Researcher: A protein surface that mixes greasy side chains with charged groups and exposed backbone poses a chemical problem: a binder has to cover the former without leaving the latter short of hydrogen bonds. Here that surface belongs to major sperm protein from Meloidogyne.

The target sequence is: MAATPVTVNPPSIEVPAAAGNCSLELTNSAAEVACFFKPSKSSPLLNPLLQVRYCFKVKSTDNAHYRVKPVFGFVEAGGAGQLEVTRLAGPPSNDDRLEILFLPVDADTPDPKAPFSAGTSPAFVLDVPLIAQ

The starting nanobody is: AVQLQASGGGFVQPGGSLRLSCAASGFTSSDYTMGWFRQAPGKEREFVSYIIGIFGSEQYEDSVKGRFTISRDNSKNTVYLQMNSLRAEDTATYYCAATQYFVPRSADYDYWGQGTQVTVSS

Backbone model:
């Protein structure tokens, strides 16, 4: 499995089916990407190494029983972000997941939702199994 | 020198298909966000699609979603726009462009190709 530039902890979420909460941490390893993106506009032939900022969107395969806060956010280069996952009462389940979609964004991007609202496809996706017993 | 060469336009009936090509020279296209724009006579140039460098993320203008597909062939340093289910309102000169922004606005594109004409008429 190829390493992604953002990792998640814990790698799966276990909560009581009746109700529960879990925190999830996203860590941006700041892996360098050899590409010509701003601010290197002085020469289009150069491939600078960049530590990339990401925006994310969280989707759930079961919106009836899970709430996530925030649904959109950033993970700065070398930084971490927190998600709160709340389980609402329902039957036990072990075949659901969160899908966390990531896009590279410019340092001056103000709104993490806008690229997703425009329908830009993700650069990578992290799946986090959801287990409710 | 940085150059973008758009080609593949032509005449096509409604419902038909065309594939546009944008050959890049003087730079590696996968190091940039590459976009397609179009301009009909008397109208402002409008965004069609982009693909974000090596990340491969794509975005489409709403009226072309599901009909147009942007793609890339890095061995040929070329970006494509596959246009299916063409309509009369797709008639325009199509331009390819490049930018150093990941998620660009239309004003952020610095390098532009020559246009290729697409005409959709019965």
């Amino acid at each position: 499995m190829a390493a992604t530039p953002v990792t998640v902890n814990p790698p799966s979420i276990e909560v009581p089916a009746a109700a529960g909460n879990c925190s999830l941490e996203l860590t941006n390893s700041a892996a360098e990407v050899a590409c010509f993106f701003k601010p290197s506009k002085s020469s289009p032939l150069l491939n600078p190494l960049l530590q990339v900022r990401y925006c994310f969107k969280v989707k759930s395969t079961d919106n009836a029983h899970y709430r996530v806060k925030p649904v959109f956010g950033f993970v700065e280069a070398g930084g971490a972000g927190q998600l709160e996952v709340t389980r609402l009462a329902g039957p036990p389940s072990n075949d659901d997941r969160l899908e966390i979609l990531f896009l590279p964004v410019d340092a001056d991007t103000p709104d993490p939702k806008a690229p997703f609202s425009a329908g830009t496809s993700p650069a990578f996706v992290l799946d986090v199994p959801l287990i409710a017993q | 020198a940085v150059q973008l060469q758009a080609s593949g336009g032509g005449f096509v009936q409604p419902g038909g298909s065309l594939r546009l090509s944008c050959a890049a020279s003087g730079f590696t296209s996968s190091d940039y966000t590459m976009g397609w724009f179009r301009q009909a006579p008397g109208k402002e140039r409008e965004f069609v699609s982009y693909i974000i460098g090596i990340f491969g993320s794509e975005q489409y203008e709403d009226s072309v979603k599901g009909r147009f597909t942007i793609s890339r062939d890095n061995s040929k340093n070329t970006v494509y726009l596959q246009m299916n289910s063409l309509r009369a309102e797709d008639t325009a000169t199509y331009y390819c462009a490049a930018t150093q922004y990941f998620v660009p606005r239309s004003a952020d594109y610095d390098y532009w190709g020559q246009g290729t004409q697409v005409t959709v008429s019965s």

Modeller: Every structure and binding outcome here is a computed prediction, not a measurement. Numbering runs sequentially along each chain, without an antibody scheme. Each design is made from, and compared with, the best so far, called the template.

Researcher: What happens with Y to M at position 32 and F to M at position 55? In CDR1, Y32 touches target F36. In CDR2, F55 lies among target V33, V52, Y54, P104 and A123.

Modeller: The modelled interaction gets much weaker, and the nanobody has no reliable placement. Flexible methionine may replace a flat ring poorly, though either substitution could be responsible.

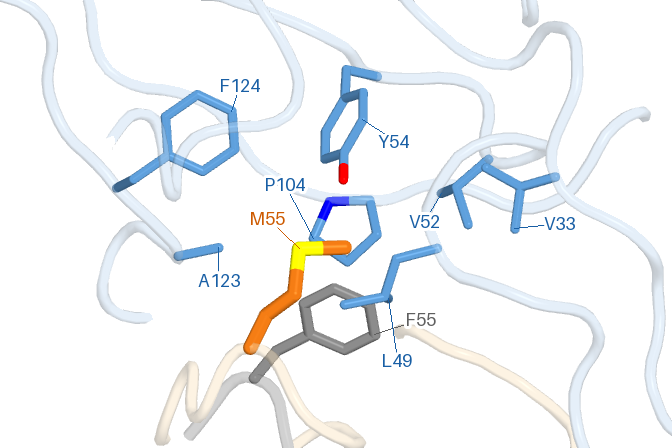
F to M at position 55 near target V52, Y54 and P104, with the old side chain gray, the new one orange and target residues blue. Throughout, dashed lines are the polar contacts of just the one model drawn; the text follows the consensus of the predictions, so the two can differ.

Researcher: How about F to I at position 55, in that same patch, with S to N at position 57? Binder S57 hydrogen-bonds to the backbone of target S121 and A123.

Modeller: This design is far less likely to bind, by the model, and no dependable complex emerges. Isoleucine lacks the ring, and asparagine may be too long for serine's hydrogen bonds.

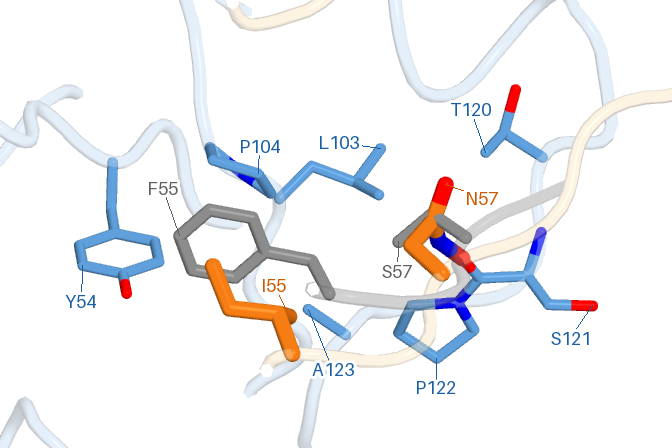
F to I at position 55 and S to N at position 57, near target Y54, S121 and A123.

Researcher: In CDR3, take V to M at position 103 and D to E at position 110. V103 touches target P115 and its backbone hydrogen-bonds to target D106. Binder D110 has no lasting contact.

Modeller: The predicted effect is strongly negative, leaving the binding geometry uncertain. Position 103 is the likelier cause, since it sits at the interface, where a longer side chain may not fit.

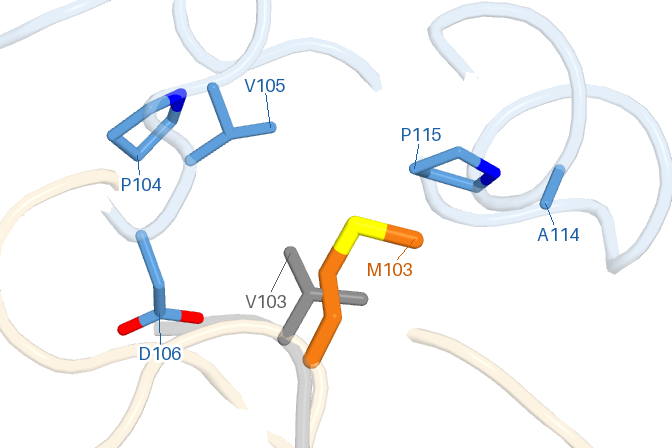
V to M at position 103, overlaid on the template's pose near target D106 and P115.

Researcher: And D to Q at position 31 with V to F at position 103? In CDR1, D31 rests against target C35, while the valine again starts beside target D106 and P115.

Modeller: Binding becomes much less likely, by the model, with no trustworthy contacts to inspect. Phenylalanine may crowd the valine's space, but its effect cannot be separated from the glutamine's.

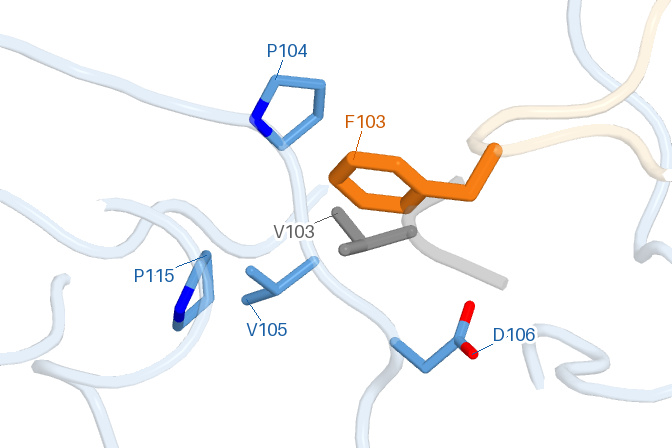
V to F at position 103, near target V105, D106 and P115.

Researcher: What does Y to S at position 101 do? This CDR3 tyrosine leans on target D106.

Modeller: The modelled interaction gets stronger, and this design becomes the template. S101 hydrogen-bonds to target D106, so a small hydroxyl side chain probably suits that carboxylate better than a bulky ring. The nanobody shifts, bringing its V103 against target V105. Binder Y50 loses its hydrogen bond to target T120, and binder F55 and Q59 ease away from target V33 and A118, respectively.

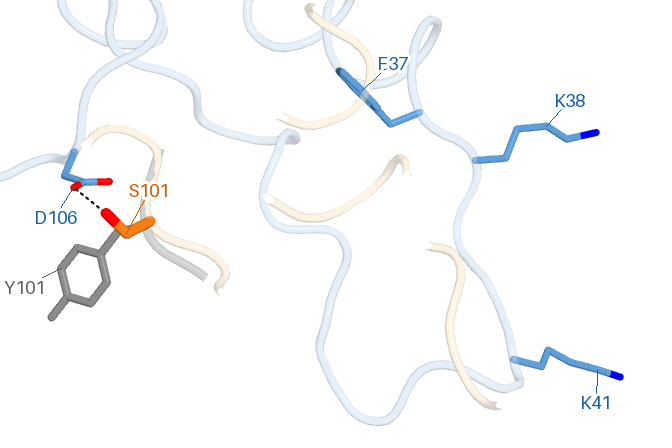
Y to S at position 101, near target F37, K38, K41 and D106.

Researcher: Consider Y to H at position 50 and Q to I at position 59. Both CDR2 residues now graze target T120, and Q59 also brushes target A118.

Modeller: The predicted effect is large and negative, with no convincing docked arrangement. Such light contacts do not readily explain the loss.

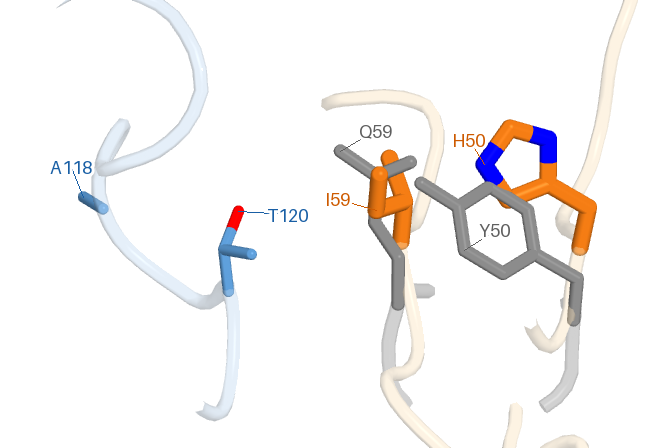
Q to I at position 59 and Y to H at position 50, near target A118 and T120.

Researcher: What about G to L at position 26 with F to H at position 102? In CDR1, G26 skims target S42 and S43. In CDR3, F102 covers target V52, P104 and V105, and its backbone hydrogen-bonds to target D106.

Modeller: By the model, this design is much less likely to bind, and its position is unresolved. Polar histidine probably suits that hydrophobic patch poorly, although replacing glycine could also strain CDR1.

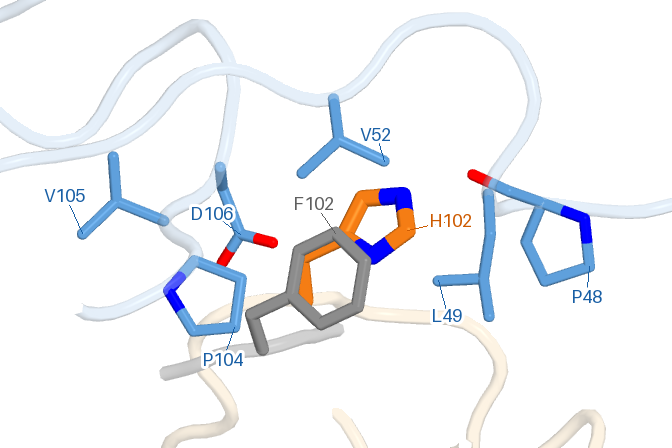
F to H at position 102, overlaid on the template's pose near target V52, P104 and V105.

Researcher: Suppose F to V at position 102, over that same patch, comes with E to G at position 58. In CDR2, E58 hydrogen-bonds to target S121 through its backbone.

Modeller: The modelled interaction gets far weaker and lacks a credible geometry. Valine may be too short to cover the patch, while glycine may loosen the backbone that pairs with the target.

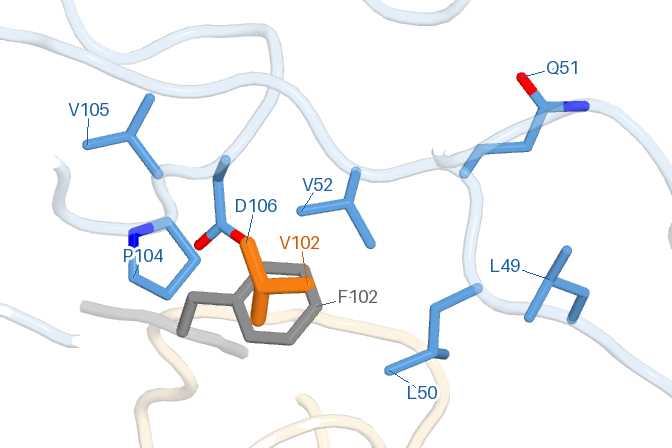
F to V at position 102, near target V52, P104 and V105.

Researcher: And Q to R at position 100? In the template, this CDR3 glutamine lies against target L45.

Modeller: The predicted effect is about neutral, so the template stays. Arginine finds no lasting partner, which suggests that the glutamine's contact contributes little.

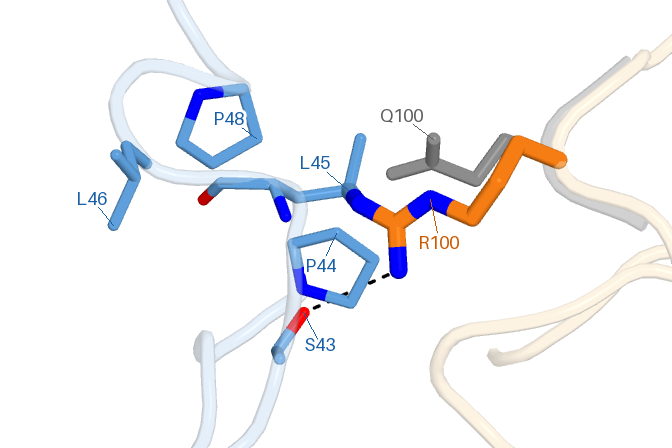
Q to R at position 100, near target S43, L45 and P48.

Researcher: How do Q to Y at position 59 and V to L at position 103 fare? Q59 brushes target A118 and T120. V103 touches target V105 and hydrogen-bonds through its backbone to target D106.

Modeller: The modelled interaction gets weaker. Y59 settles against target A118 and T120, and binder Y50 contacts and hydrogen-bonds to that threonine. L103 reaches target V105, T109 and P115, but its backbone bond is gone. That loss may outweigh the added packing.

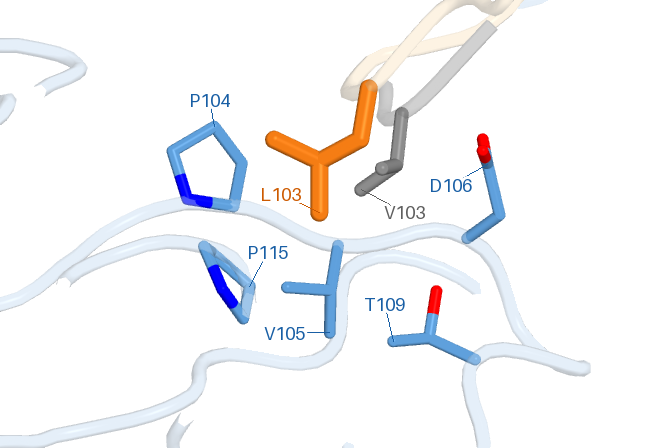
V to L at position 103, near target V105, D106, T109 and P115.

Researcher: What about F to I at position 55 alone? The template's ring touches target F37, V52, Y54, P104 and A123.

Modeller: This design is far less likely to bind, by the model, and cannot be placed reliably. Here the loss belongs to one substitution. Hydrophobicity alone seems insufficient, and the patch probably needs a broad aromatic face.

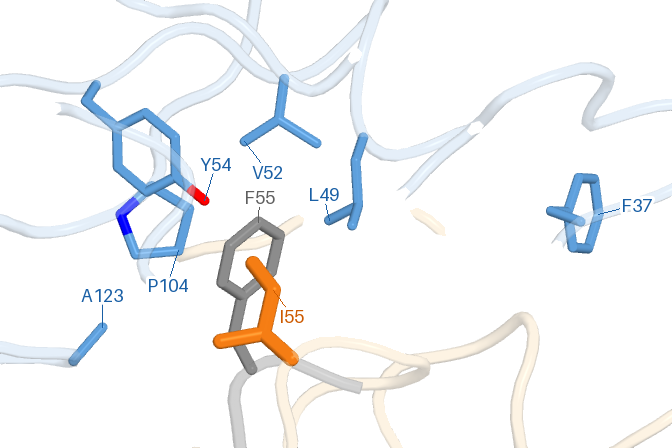
F to I at position 55, near target F37, V52, Y54, P104 and A123.

Researcher: Take Y to N at position 32 with F to I at position 102. Y32 now hydrogen-bonds to target S43, while F102 covers target V52, P104 and V105.

Modeller: A strongly negative effect is predicted, with no clear bound arrangement. Branched isoleucine may not match the ring's shape, though shortening residue 32 could also contribute.

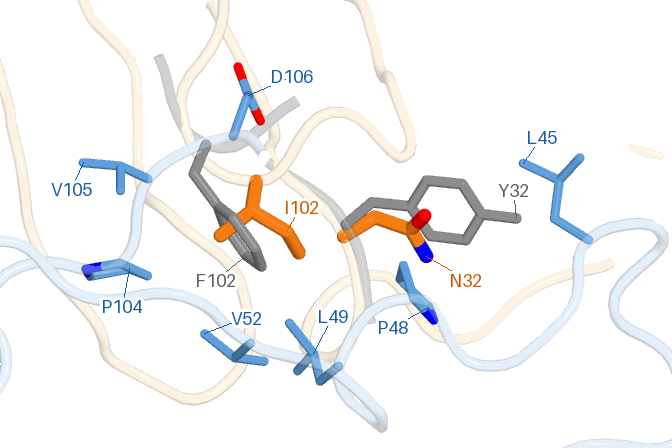
F to I at position 102 and Y to N at position 32, overlaid on the template's pose near target L45, V52 and P104.

Researcher: What follows from Y to F at position 50 and F to Y at position 55? Y50 grazes target T120, and F55 occupies the patch around target Y54 and P104.

Modeller: The predicted effect is positive, and both substitutions enter the template. F50 rests on target T120. Y55 hydrogen-bonds to target Y54 and still packs against it, P104 and A123, though no longer F37 or V52. Binder Q59 and V103 regain target A118 and P115, respectively. Keeping the ring while adding a hydrogen bond plausibly helps, but either substitution could supply the gain.

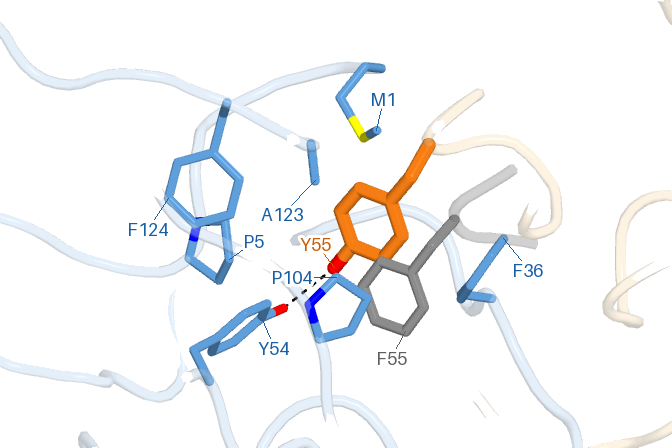
F to Y at position 55, near target Y54, P104 and A123.

Researcher: And T to I at position 28 in CDR1, with G to I at position 53 in CDR2? Neither residue has a persistent target contact.

Modeller: Binding becomes more likely, by the model, and both are carried into the template. The nanobody shifts, yet neither isoleucine touches the target steadily, so direct contacts do not explain the gain.

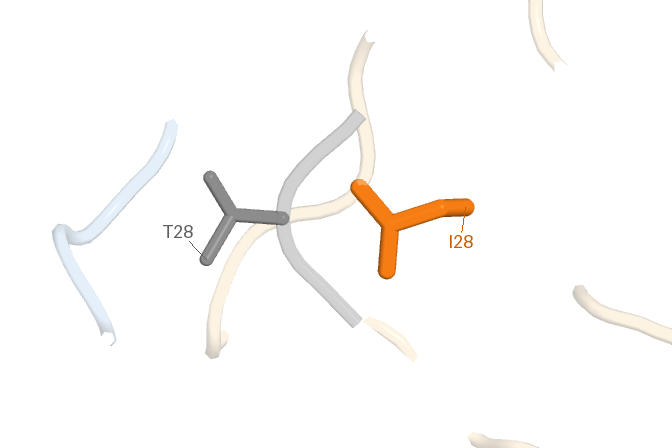
T to I at position 28, with the old binder overlaid on the new pose and no target residue close enough to draw.

Researcher: Consider D to N at position 31 and E to T at position 58. D31 now skims target N47 and L50, and the E58 backbone pairs with target S121.

Modeller: The modelled interaction is essentially unchanged, so the template stays. N31 has no stable contact, while T58 keeps the backbone bonds and adds a side-chain bond to target S121. In a shifted pose, binder F27 and I53 replace I54 against target F37, and binder N77 hydrogen-bonds to the backbone of target K38. The backbone at position 58 may matter more than the extra bond.

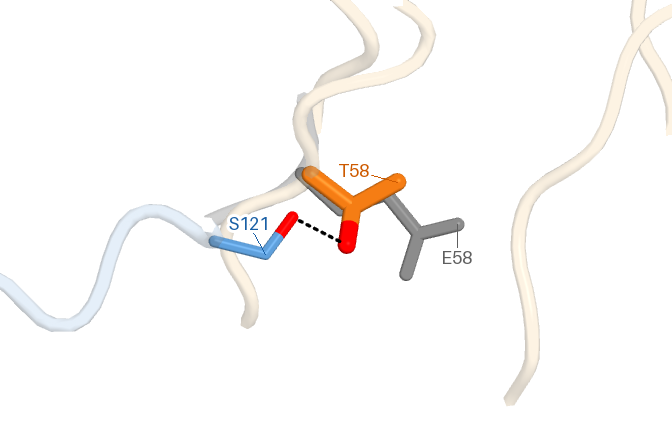
E to T at position 58, beside target S121.

Researcher: What about I to V at position 52 with Y to F at position 55? In CDR2, I52 touches target P104. Y55 now contacts target F37, Y54, P104 and A123, hydrogen-bonding to that tyrosine.

Modeller: The predicted effect is negative. Binder V52 only grazes target P104, and F55 contacts target V52, Y54, P104 and A123 without the hydrogen bond. The nanobody moves, bringing its I53 and N74 onto target F36, while its I54, F102 and V103 lose target F37, V52 and V105, respectively. Both the shorter side chain and the missing hydroxyl may contribute.

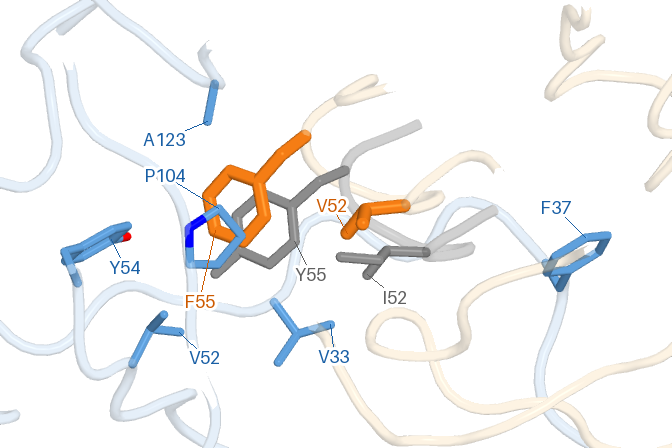
Y to F at position 55 and I to V at position 52, near target Y54, P104 and A123.

Researcher: How about Y to D at position 55 and V to G at position 103? Y55 has those same contacts, and V103 lies against target V105 and P115.

Modeller: The modelled interaction gets much weaker, with no dependable placement. Burying a charge in a largely hydrophobic patch is probably costly, and glycine has no side chain to replace the valine's packing.

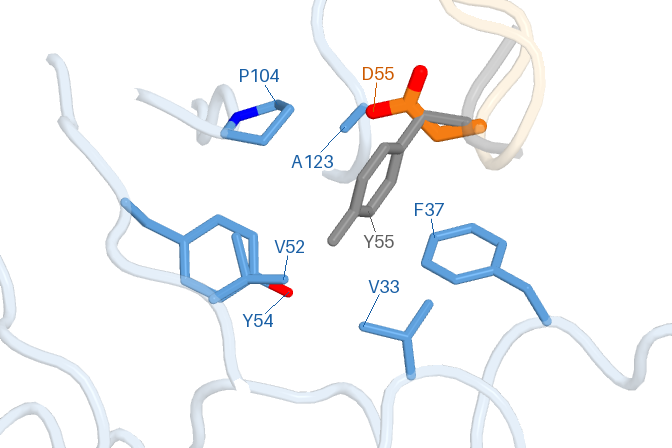
Y to D at position 55, overlaid on the template's pose near target F37, Y54 and P104.

Researcher: And S to I at position 29 with S to T at position 57? In CDR1, S29 brushes target L45. Binder S57 hydrogen-bonds to the backbone of target S121 and A123.

Modeller: By the model, binding is far less likely. I29 holds no contact, and T57 touches target L103 instead of making serine's bonds. The pose shifts, binder F50 leaves target T120, and binder E58 loses its bonds to target S121. Threonine's extra methyl may disrupt this close pairing, though it is not tested alone.

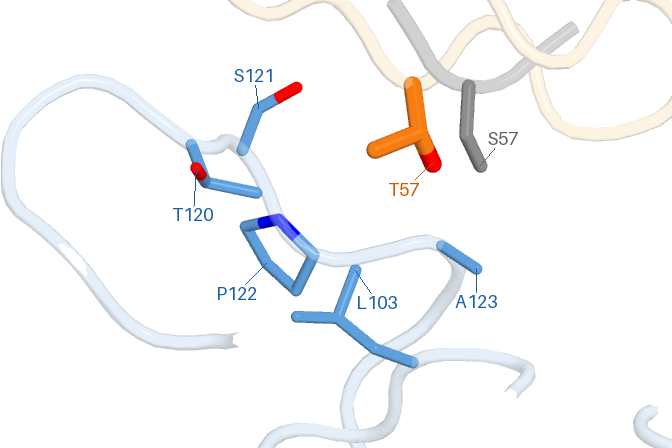
S to T at position 57, near target L103, S121 and A123.

Researcher: Which design comes out best overall?

Modeller: It combines Y to S at position 101, Y to F at position 50, F to Y at position 55, T to I at position 28 and G to I at position 53. Its interface is confidently predicted, and its modelled interaction is far stronger than the starting design's.

Its sequence is: AVQLQASGGGFVQPGGSLRLSCAASGFISSDYTMGWFRQAPGKEREFVSFIIIIYGSEQYEDSVKGRFTISRDNSKNTVYLQMNSLRAEDTATYYCAATQSFVPRSADYDYWGQGTQVTVSS

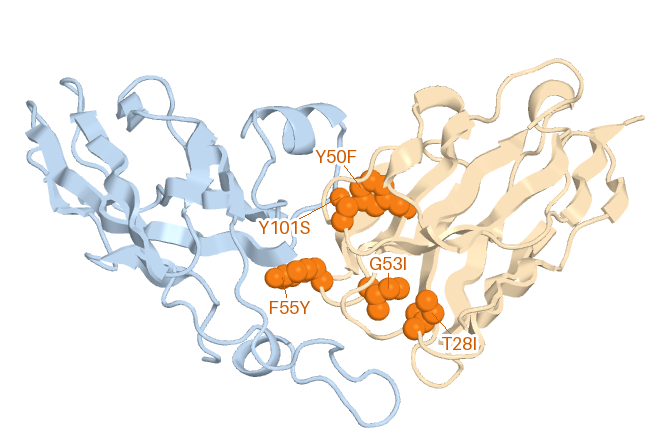
The whole final complex, with the target pale blue, the binder pale orange and side chains that differ from the start as orange spheres.

Researcher: So what does this target want from a binder?

Modeller: The predictions favor aromatic rings around target P104: binder Y55, which also hydrogen-bonds to target Y54, and binder F102. They favor small polar residues nearby, with S101 facing target D106, and S57 and the backbone of residue 58 meeting the target around S121. Binder F50, I52, I54, Q59 and V103 supply the surrounding packing.

Designs fare worse when they lose the ring at binder position 55 or 102, enlarge S57 or replace V103. Of these, only ring loss at position 55 is tested alone, so the other cautions are less certain.